Biochemist: A helical phenylalanine offers its ring to a nanobody at this site on the OTU domain of yeast ubiquitin thioesterase OTU1.

The target is: LSVHPVLDDNSCLFHAIAYGIFKQDSVRDLREMVSKEVLNNPVKFNDAILDKPNKDYAQWILKMESWGGAIEIGIISDALAVAIYVVDIDAVKIEKFNEDKFDNYILILFNGIHYDSLTMN

The starting nanobody is: QGQLVESGGGLVQPGGSLRLSCADAGDIRGAYYMAWYRQAPGKERELVARIFKGGYILYADFVKGRFTISRDNAKSTLYLQMNSLKPEDTAMYYCARRDRLYSGGEYDYWGQGTRVTVSA

Modelled complex:
Amino acid sequence: LSVHPVLDDNSCLFHAIAYGIFKQDSVRDLREMVSKEVLNNPVKFNDAILDKPNKDYAQWILKMESWGGAIEIGIISDALAVAIYVVDIDAVKIEKFNEDKFDNYILILFNGIHYDSLTMN
Amino acid sequence: QGQLVESGGGLVQPGGSLRLSCADAGDIRGAYYMAWYRQAPGKERELVARIFKGGYILYADFVKGRFTISRDNAKSTLYLQMNSLKPEDTAMYYCARRDRLYSGGEYDYWGQGTRVTVSA
């Protein structure tokens, strides 16, 4: 495995995922994908799940200073039909998203505050 | 290269429309994503649009709603509908196919391209 470092900013999750899937940056597109999915599915992405009103969350995730997490990973995994493995070296565990559903996969590295992409040697 | 064949290019006036086709001899449903790229003389090849197996679509910023990517699984064909064409859209247009994320390149197959010329 090799680490592909991504830009260390508030969009690092999206950078890491974009590199893993496209080998290029698509942060705005990924944030828009997430925002639309949240807005279009208010029963699934309700205020209790989001800890924020649905419409507010959808606007919030569009901002470049907003950090992405598990909700974003799950949405992107479903939308792009790709399993995502989060190798969490801070918690010493692997979080898995749709691992039984999709054959294509990516790995991302999480150190407690920052995401990078992982590639197979 | 795989069996991807583009068609539908040609000479068109600014503001005109063209529909590009990419015939895929293989089963198009097996592709993880397919895309249209373009390359103008002296420039690097650039993404125009990408469509994923699940139907999600990404467009380059310069498209600005003018182009539409689509696929017809029954005909095993990828399309690019290009409207409101501008001289800067003049380029060779290529289709490309990716079957698996862990393969070596970003795409497994490329077509030979079809030429689009937009001139006043």

How are variants judged?

Structural biologist: Structures and outcomes alike come from computation, with nothing measured at the bench. Each variant is built on and compared with the best design so far, the reference. Numbering runs sequentially along each chain, without an antibody scheme, and residues are the nanobody's unless I assign them to the target.

Biochemist: What about asparagine in place of Tyr32, phenylalanine in place of Arg50, lysine in place of Leu58 and glutamine in place of Arg100?

Structural biologist: Tyr32 hydrogen-bonds to the target's Leu80 backbone and lies against target Leu80 and Asn104, the latter grazed by Arg100. Arg50 and Leu58 meet target Phe22, and Leu58 also reaches target Asp29. The modelled interface deteriorates sharply. No reliable binding arrangement emerges, and no single mutation can be blamed.

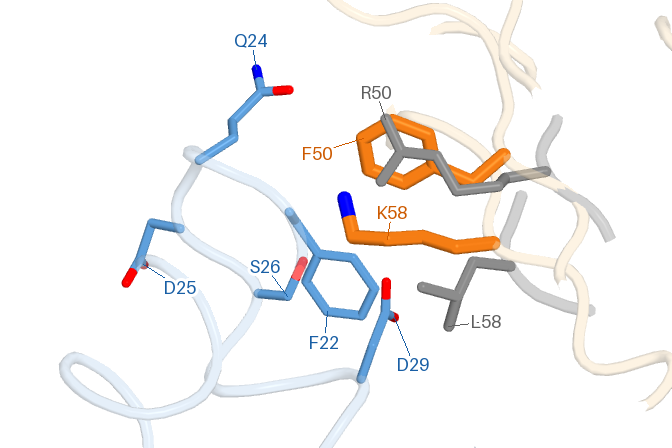
Lysine in place of Leu58 and phenylalanine in place of Arg50 near target Phe22 and Asp29, with old side chains gray, new ones orange and target residues blue. Dashes in these pictures mark polar contacts in a single prediction; the discussion ignores those that don't recur across predictions.

Biochemist: And tryptophan in place of Tyr32, phenylalanine in place of Tyr33, lysine in place of Ile57 and valine in place of Gly105?

Structural biologist: Tyr32 aside, only Tyr33 reaches the target, brushing its Ile21. Predicted binding is essentially unchanged. Trp32 keeps the backbone bond, adds another to target Ala81 and covers target Ile21 and Val82. Contacts lost by Phe52 and Leu58 may offset this.

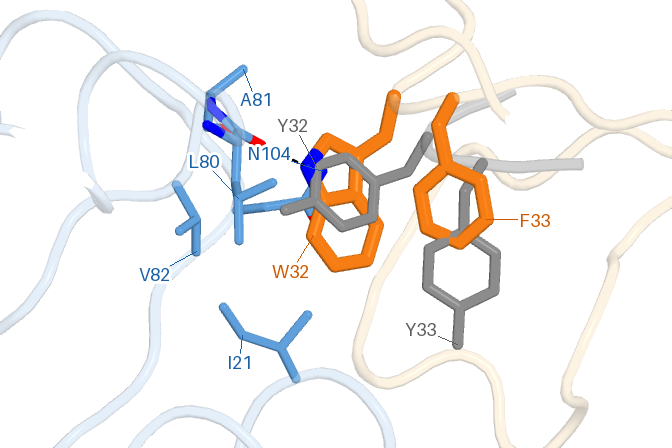
Tryptophan in place of Tyr32 and phenylalanine in place of Tyr33, near target Ile21 and Leu80.

Biochemist: Threonine in place of Tyr32, tryptophan in place of both Tyr56 and Arg98, and glutamate in place of Arg100?

Structural biologist: Tyr56 rests on target Met33 and Leu80, while Arg98 skims target Ile21. This is expected to be a much weaker binder, with no dependable placement. Losing the Tyr32 ring may contribute.

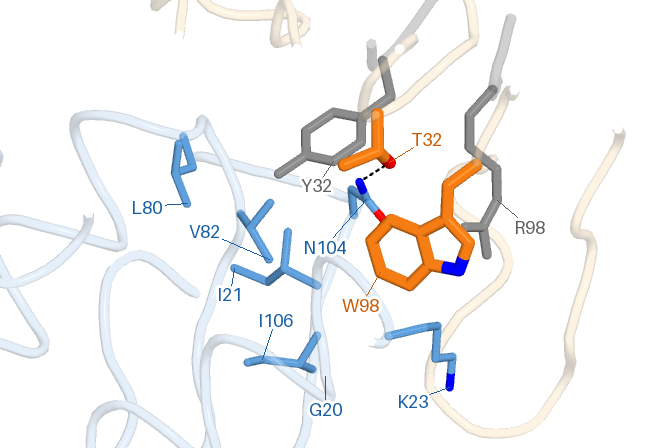
Threonine in place of Tyr32 and tryptophan in place of Arg98, near target Ile21 and Leu80.

Biochemist: What about just proline in place of Tyr32?

Structural biologist: That replaces the CDR1 ring lying against target Leu80 and Asn104. The modelled interface deteriorates severely, leaving the docking uncertain. Proline probably cannot supply the reach or hydrogen bond, and may distort the loop.

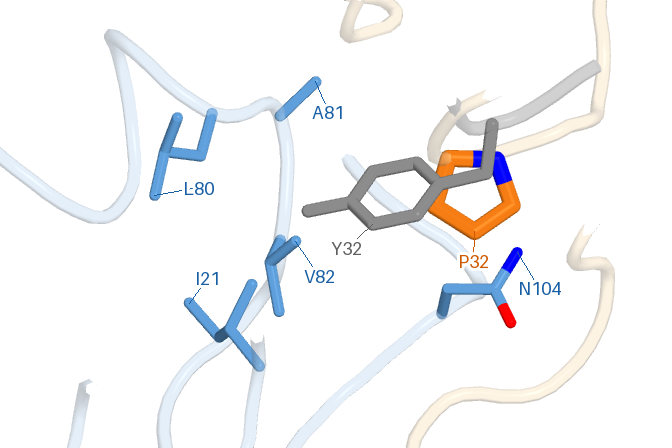
Proline in place of Tyr32, near target Leu80 and Asn104.

Biochemist: Tryptophan in place of Tyr32, glycine in place of Leu101, aspartate in place of Gly104 and leucine in place of Gly105?

Structural biologist: Leu101 in CDR3 sits against target Ile21 and Asn104; neither glycine has a steady partner. A weaker binder is expected. Trp32 again bonds to the target backbone, and Gly101 retains a backbone bond to target Asn104. The missing leucine packing is a plausible cause, though Asp61 also loses its salt bridge to target Arg28.

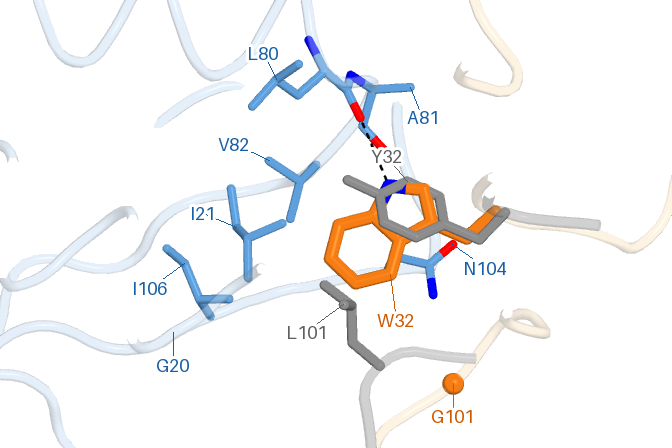
Tryptophan in place of Tyr32 and glycine in place of Leu101, near target Ile21 and Asn104.

Biochemist: Leucine in place of Phe52, isoleucine in place of Lys53 and phenylalanine in place of Leu58?

Structural biologist: In CDR2, Phe52 touches target Ile21, Phe22 and Leu80, Leu58 touches target Phe22 and Asp29, and Lys53 has no lasting contact. The modelled interface improves, making this the reference. Leu52 keeps target Phe22 and Leu80, Phe58 adds that same Leu80, and Ile53 grazes target Ala81. Relocating the ring may cover this hydrophobic patch better.

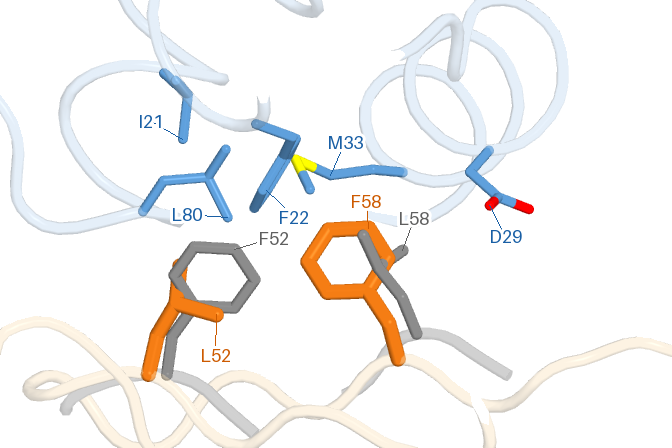
Phenylalanine in place of Leu58 and leucine in place of Phe52, near target Phe22 and Leu80.

Biochemist: Leucine in place of Tyr32, phenylalanine in place of Leu52, threonine in place of Ile57 and glutamate in place of Phe58?

Structural biologist: All but Ile57 engage target Leu80. Predicted binding weakens greatly, and no convincing complex forms. Leucine cannot make tyrosine's hydrogen bond, and glutamate may be repelled by target Asp29.

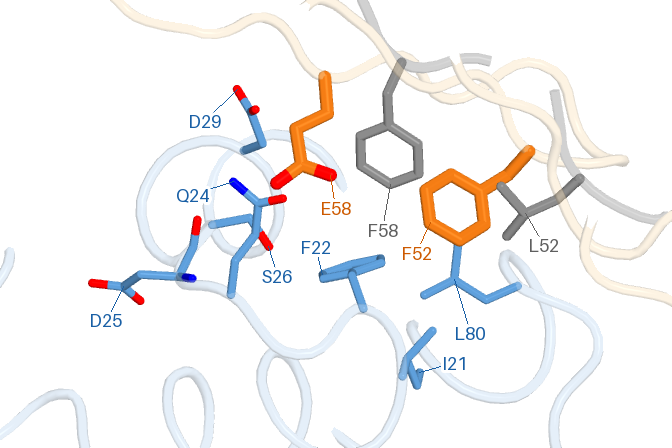
Glutamate in place of Phe58 and phenylalanine in place of Leu52, near target Phe22 and Asp29.

Biochemist: How about arginine in place of Gly30?

Structural biologist: Gly30 has no regular target partner. The modelled interface holds level, so the reference stays. Arg30 finds no partner either, and gains and losses elsewhere may cancel.

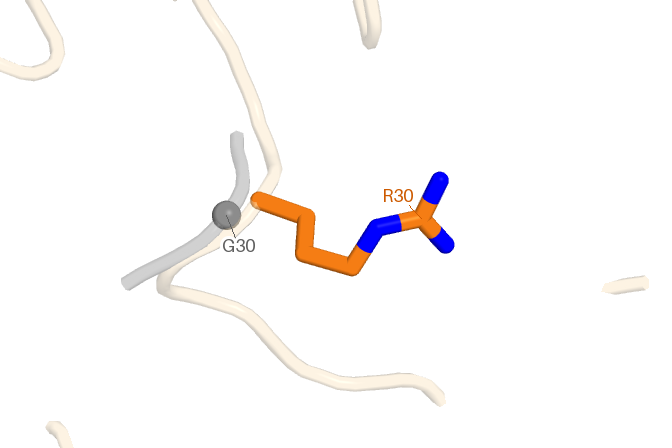
Arginine in place of Gly30, with no target residue close enough to draw.

Biochemist: And threonine in place of Ile57 alone?

Structural biologist: Ile57 makes no persistent target contact. The modelled interface probably deteriorates. Thr57 makes none either; Tyr32 and Leu101 lose some contacts, but the connection is unclear.

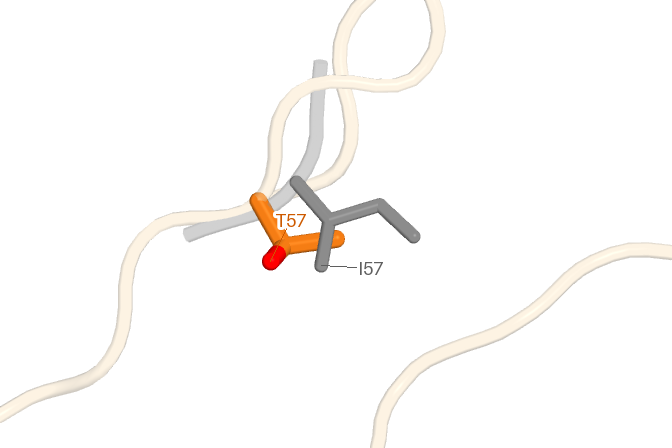
Threonine in place of Ile57, with no target residue close enough to draw.

Biochemist: Lysine in place of Phe58, with tryptophan in place of both Arg98 and Tyr102?

Structural biologist: Phe58 covers the hydrophobic patch, Arg98 now bonds to the target's Ile21 backbone, and Tyr102 leans on target Tyr105. A far weaker binder is expected, without a trustworthy orientation. Charge on the patch or bulk at position 98 could be responsible.

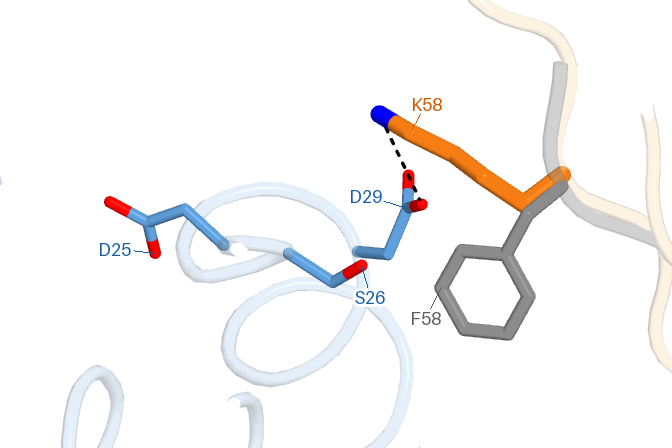
Lysine in place of Phe58 near target Asp25, Ser26 and Asp29, with the old binder overlaid on the new pose.

Biochemist: Arginine in place of Gly30, threonine in place of both Gly54 and Ile57, and serine in place of Tyr102?

Structural biologist: Gly54 brushes target Ala81, and Tyr102 meets target Tyr105; the others lack steady contacts. This is expected to be a stronger binder and becomes the reference. Thr54 bonds to the target's Ala79 backbone and nestles against target Ala79 and Ala81, while Ser102 lets go. Thr54 plausibly drives the gain, although no variant isolates it.

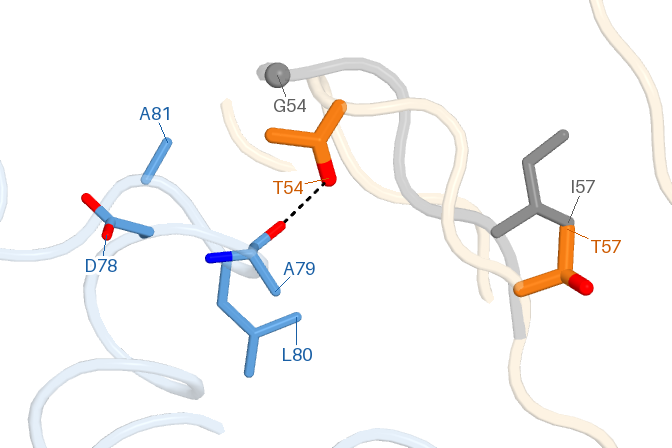
Threonine in place of Gly54 and Ile57, with target Ala79 and Ala81.

Biochemist: Glycine in place of Arg30, leucine in place of both Tyr32 and Phe58, and phenylalanine in place of Leu52?

Structural biologist: Except for Arg30, these all touch target Leu80. The modelled interface deteriorates. Leu32 meets target Val82 and Asn104 without hydrogen bonding, and Phe52 regains target Ile21. Positions 32 and 58 both release target Leu80, which may explain the decline.

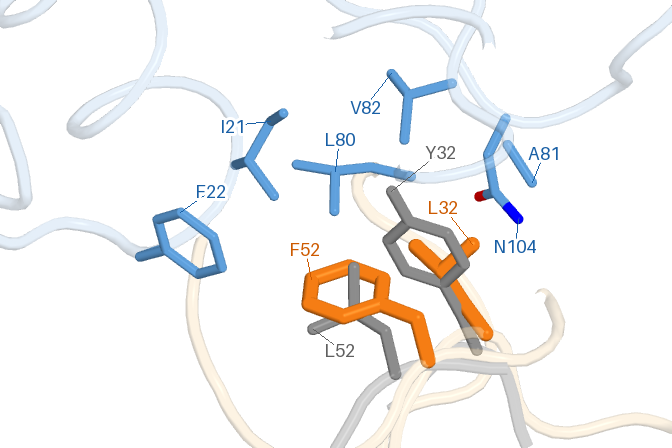
Leucine in place of Tyr32 and phenylalanine in place of Leu52, near target Phe22, Leu80 and Val82.

Biochemist: What does alanine in place of Arg98 do?

Structural biologist: Arg98 donates a hydrogen bond to the target's Ile21 backbone. Predicted binding falls steeply. Ala98 has no steady target contact, and Tyr33 loses its hold on target Ile21 and Phe22. A long, positive side chain may help organize its neighbors.

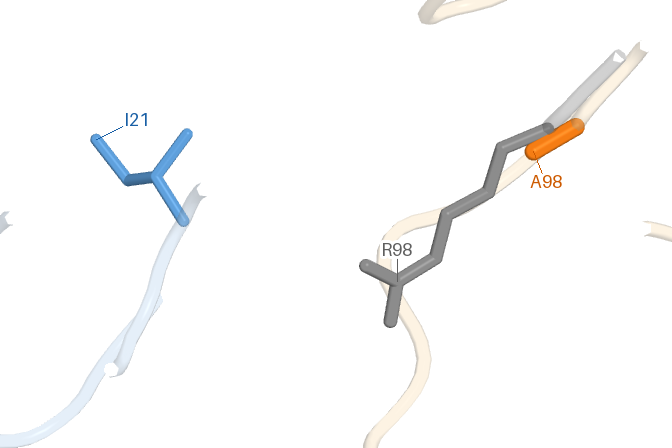
Alanine in place of Arg98, near target Ile21.

Biochemist: And serine in place of Arg50?

Structural biologist: Arg50 lies against target Phe22 and hydrogen-bonds to target Gln24. The variant is expected to be a weaker binder. Serine only grazes the ring and loses the bond, presumably because it is too short.

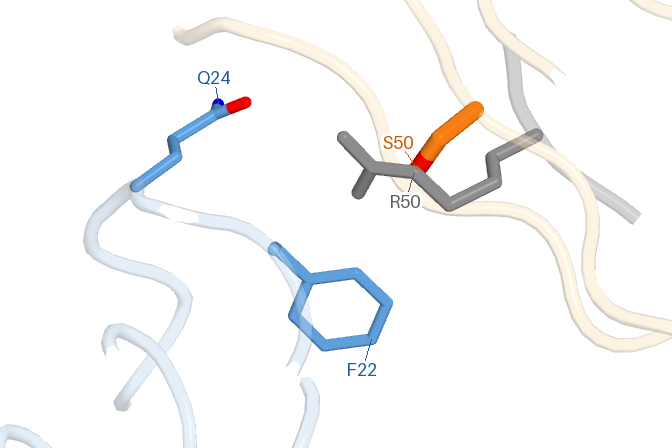
Serine in place of Arg50, near target Phe22 and Gln24.

Biochemist: What about lysine in place of Arg98?

Structural biologist: Again the arginine starts out bonded to the target's Ile21 backbone. The modelled interface improves slightly, and this becomes the reference. Lys98 has no steady target contact, but Tyr33 gains packing against target Ile21, and Glu106 against target Lys23. Since alanine and lysine both lose the bond, length or charge seems to matter more.

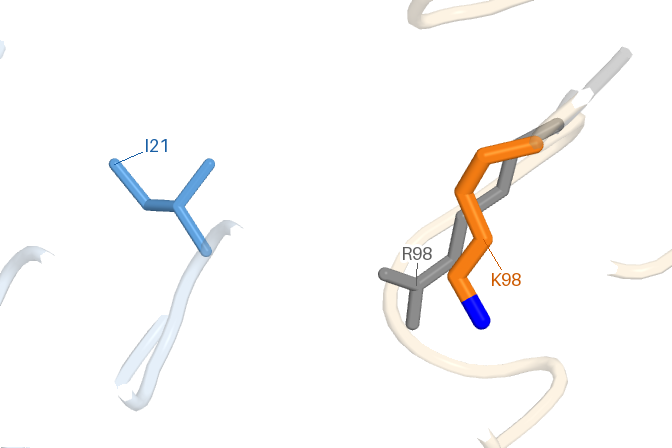
Lysine in place of Arg98, near target Ile21.

Biochemist: Which design is best overall?

Structural biologist: That one, carrying Arg30, Leu52, Ile53, Thr54, Thr57, Phe58, Lys98 and Ser102. It is expected to be a much stronger binder than the start, with moderate confidence in its modelled interface. Its sequence is: QGQLVESGGGLVQPGGSLRLSCADAGDIRRAYYMAWYRQAPGKERELVARILITGYTFYADFVKGRFTISRDNAKSTLYLQMNSLKPEDTAMYYCARKDRLSSGGEYDYWGQGTRVTVSA

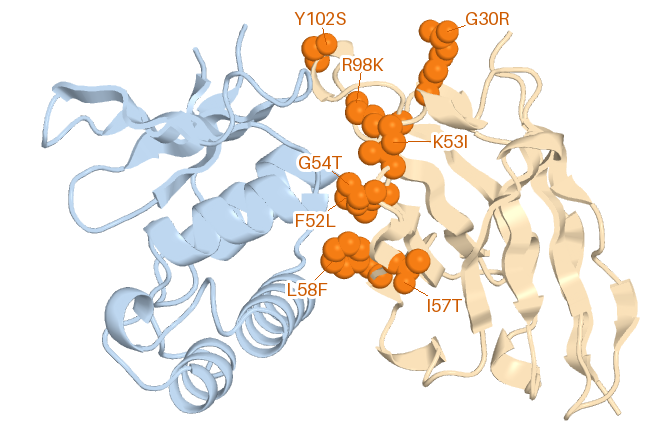
The final complex, target pale blue and binder pale orange, with side chains that differ from the start as orange spheres.

Biochemist: So what does this target want?

Structural biologist: The predictions favor covering the target's Ile21, Phe22 and Leu80 with hydrophobic side chains while hydrogen-bonding to the nearby backbone. Position 32 suits an aromatic donor: tyrosine, or possibly tryptophan. Leu52 and Phe58 together cover target Phe22 and Leu80, while Tyr33 and Leu101 cover target Ile21. At the rim, a small hydroxyl-bearing Thr54 bonds to target Ala79, Tyr56 to target Glu37, and a long Arg50 to target Gln24. Position 98 favors lysine or arginine.

The predictions argue against proline at 32 and short side chains at 50 or 98. Less certainly, because those mutations came in groups, they also disfavor other nonaromatic residues at 32, either charge at 58, tryptophan at 98 and glycine at 101.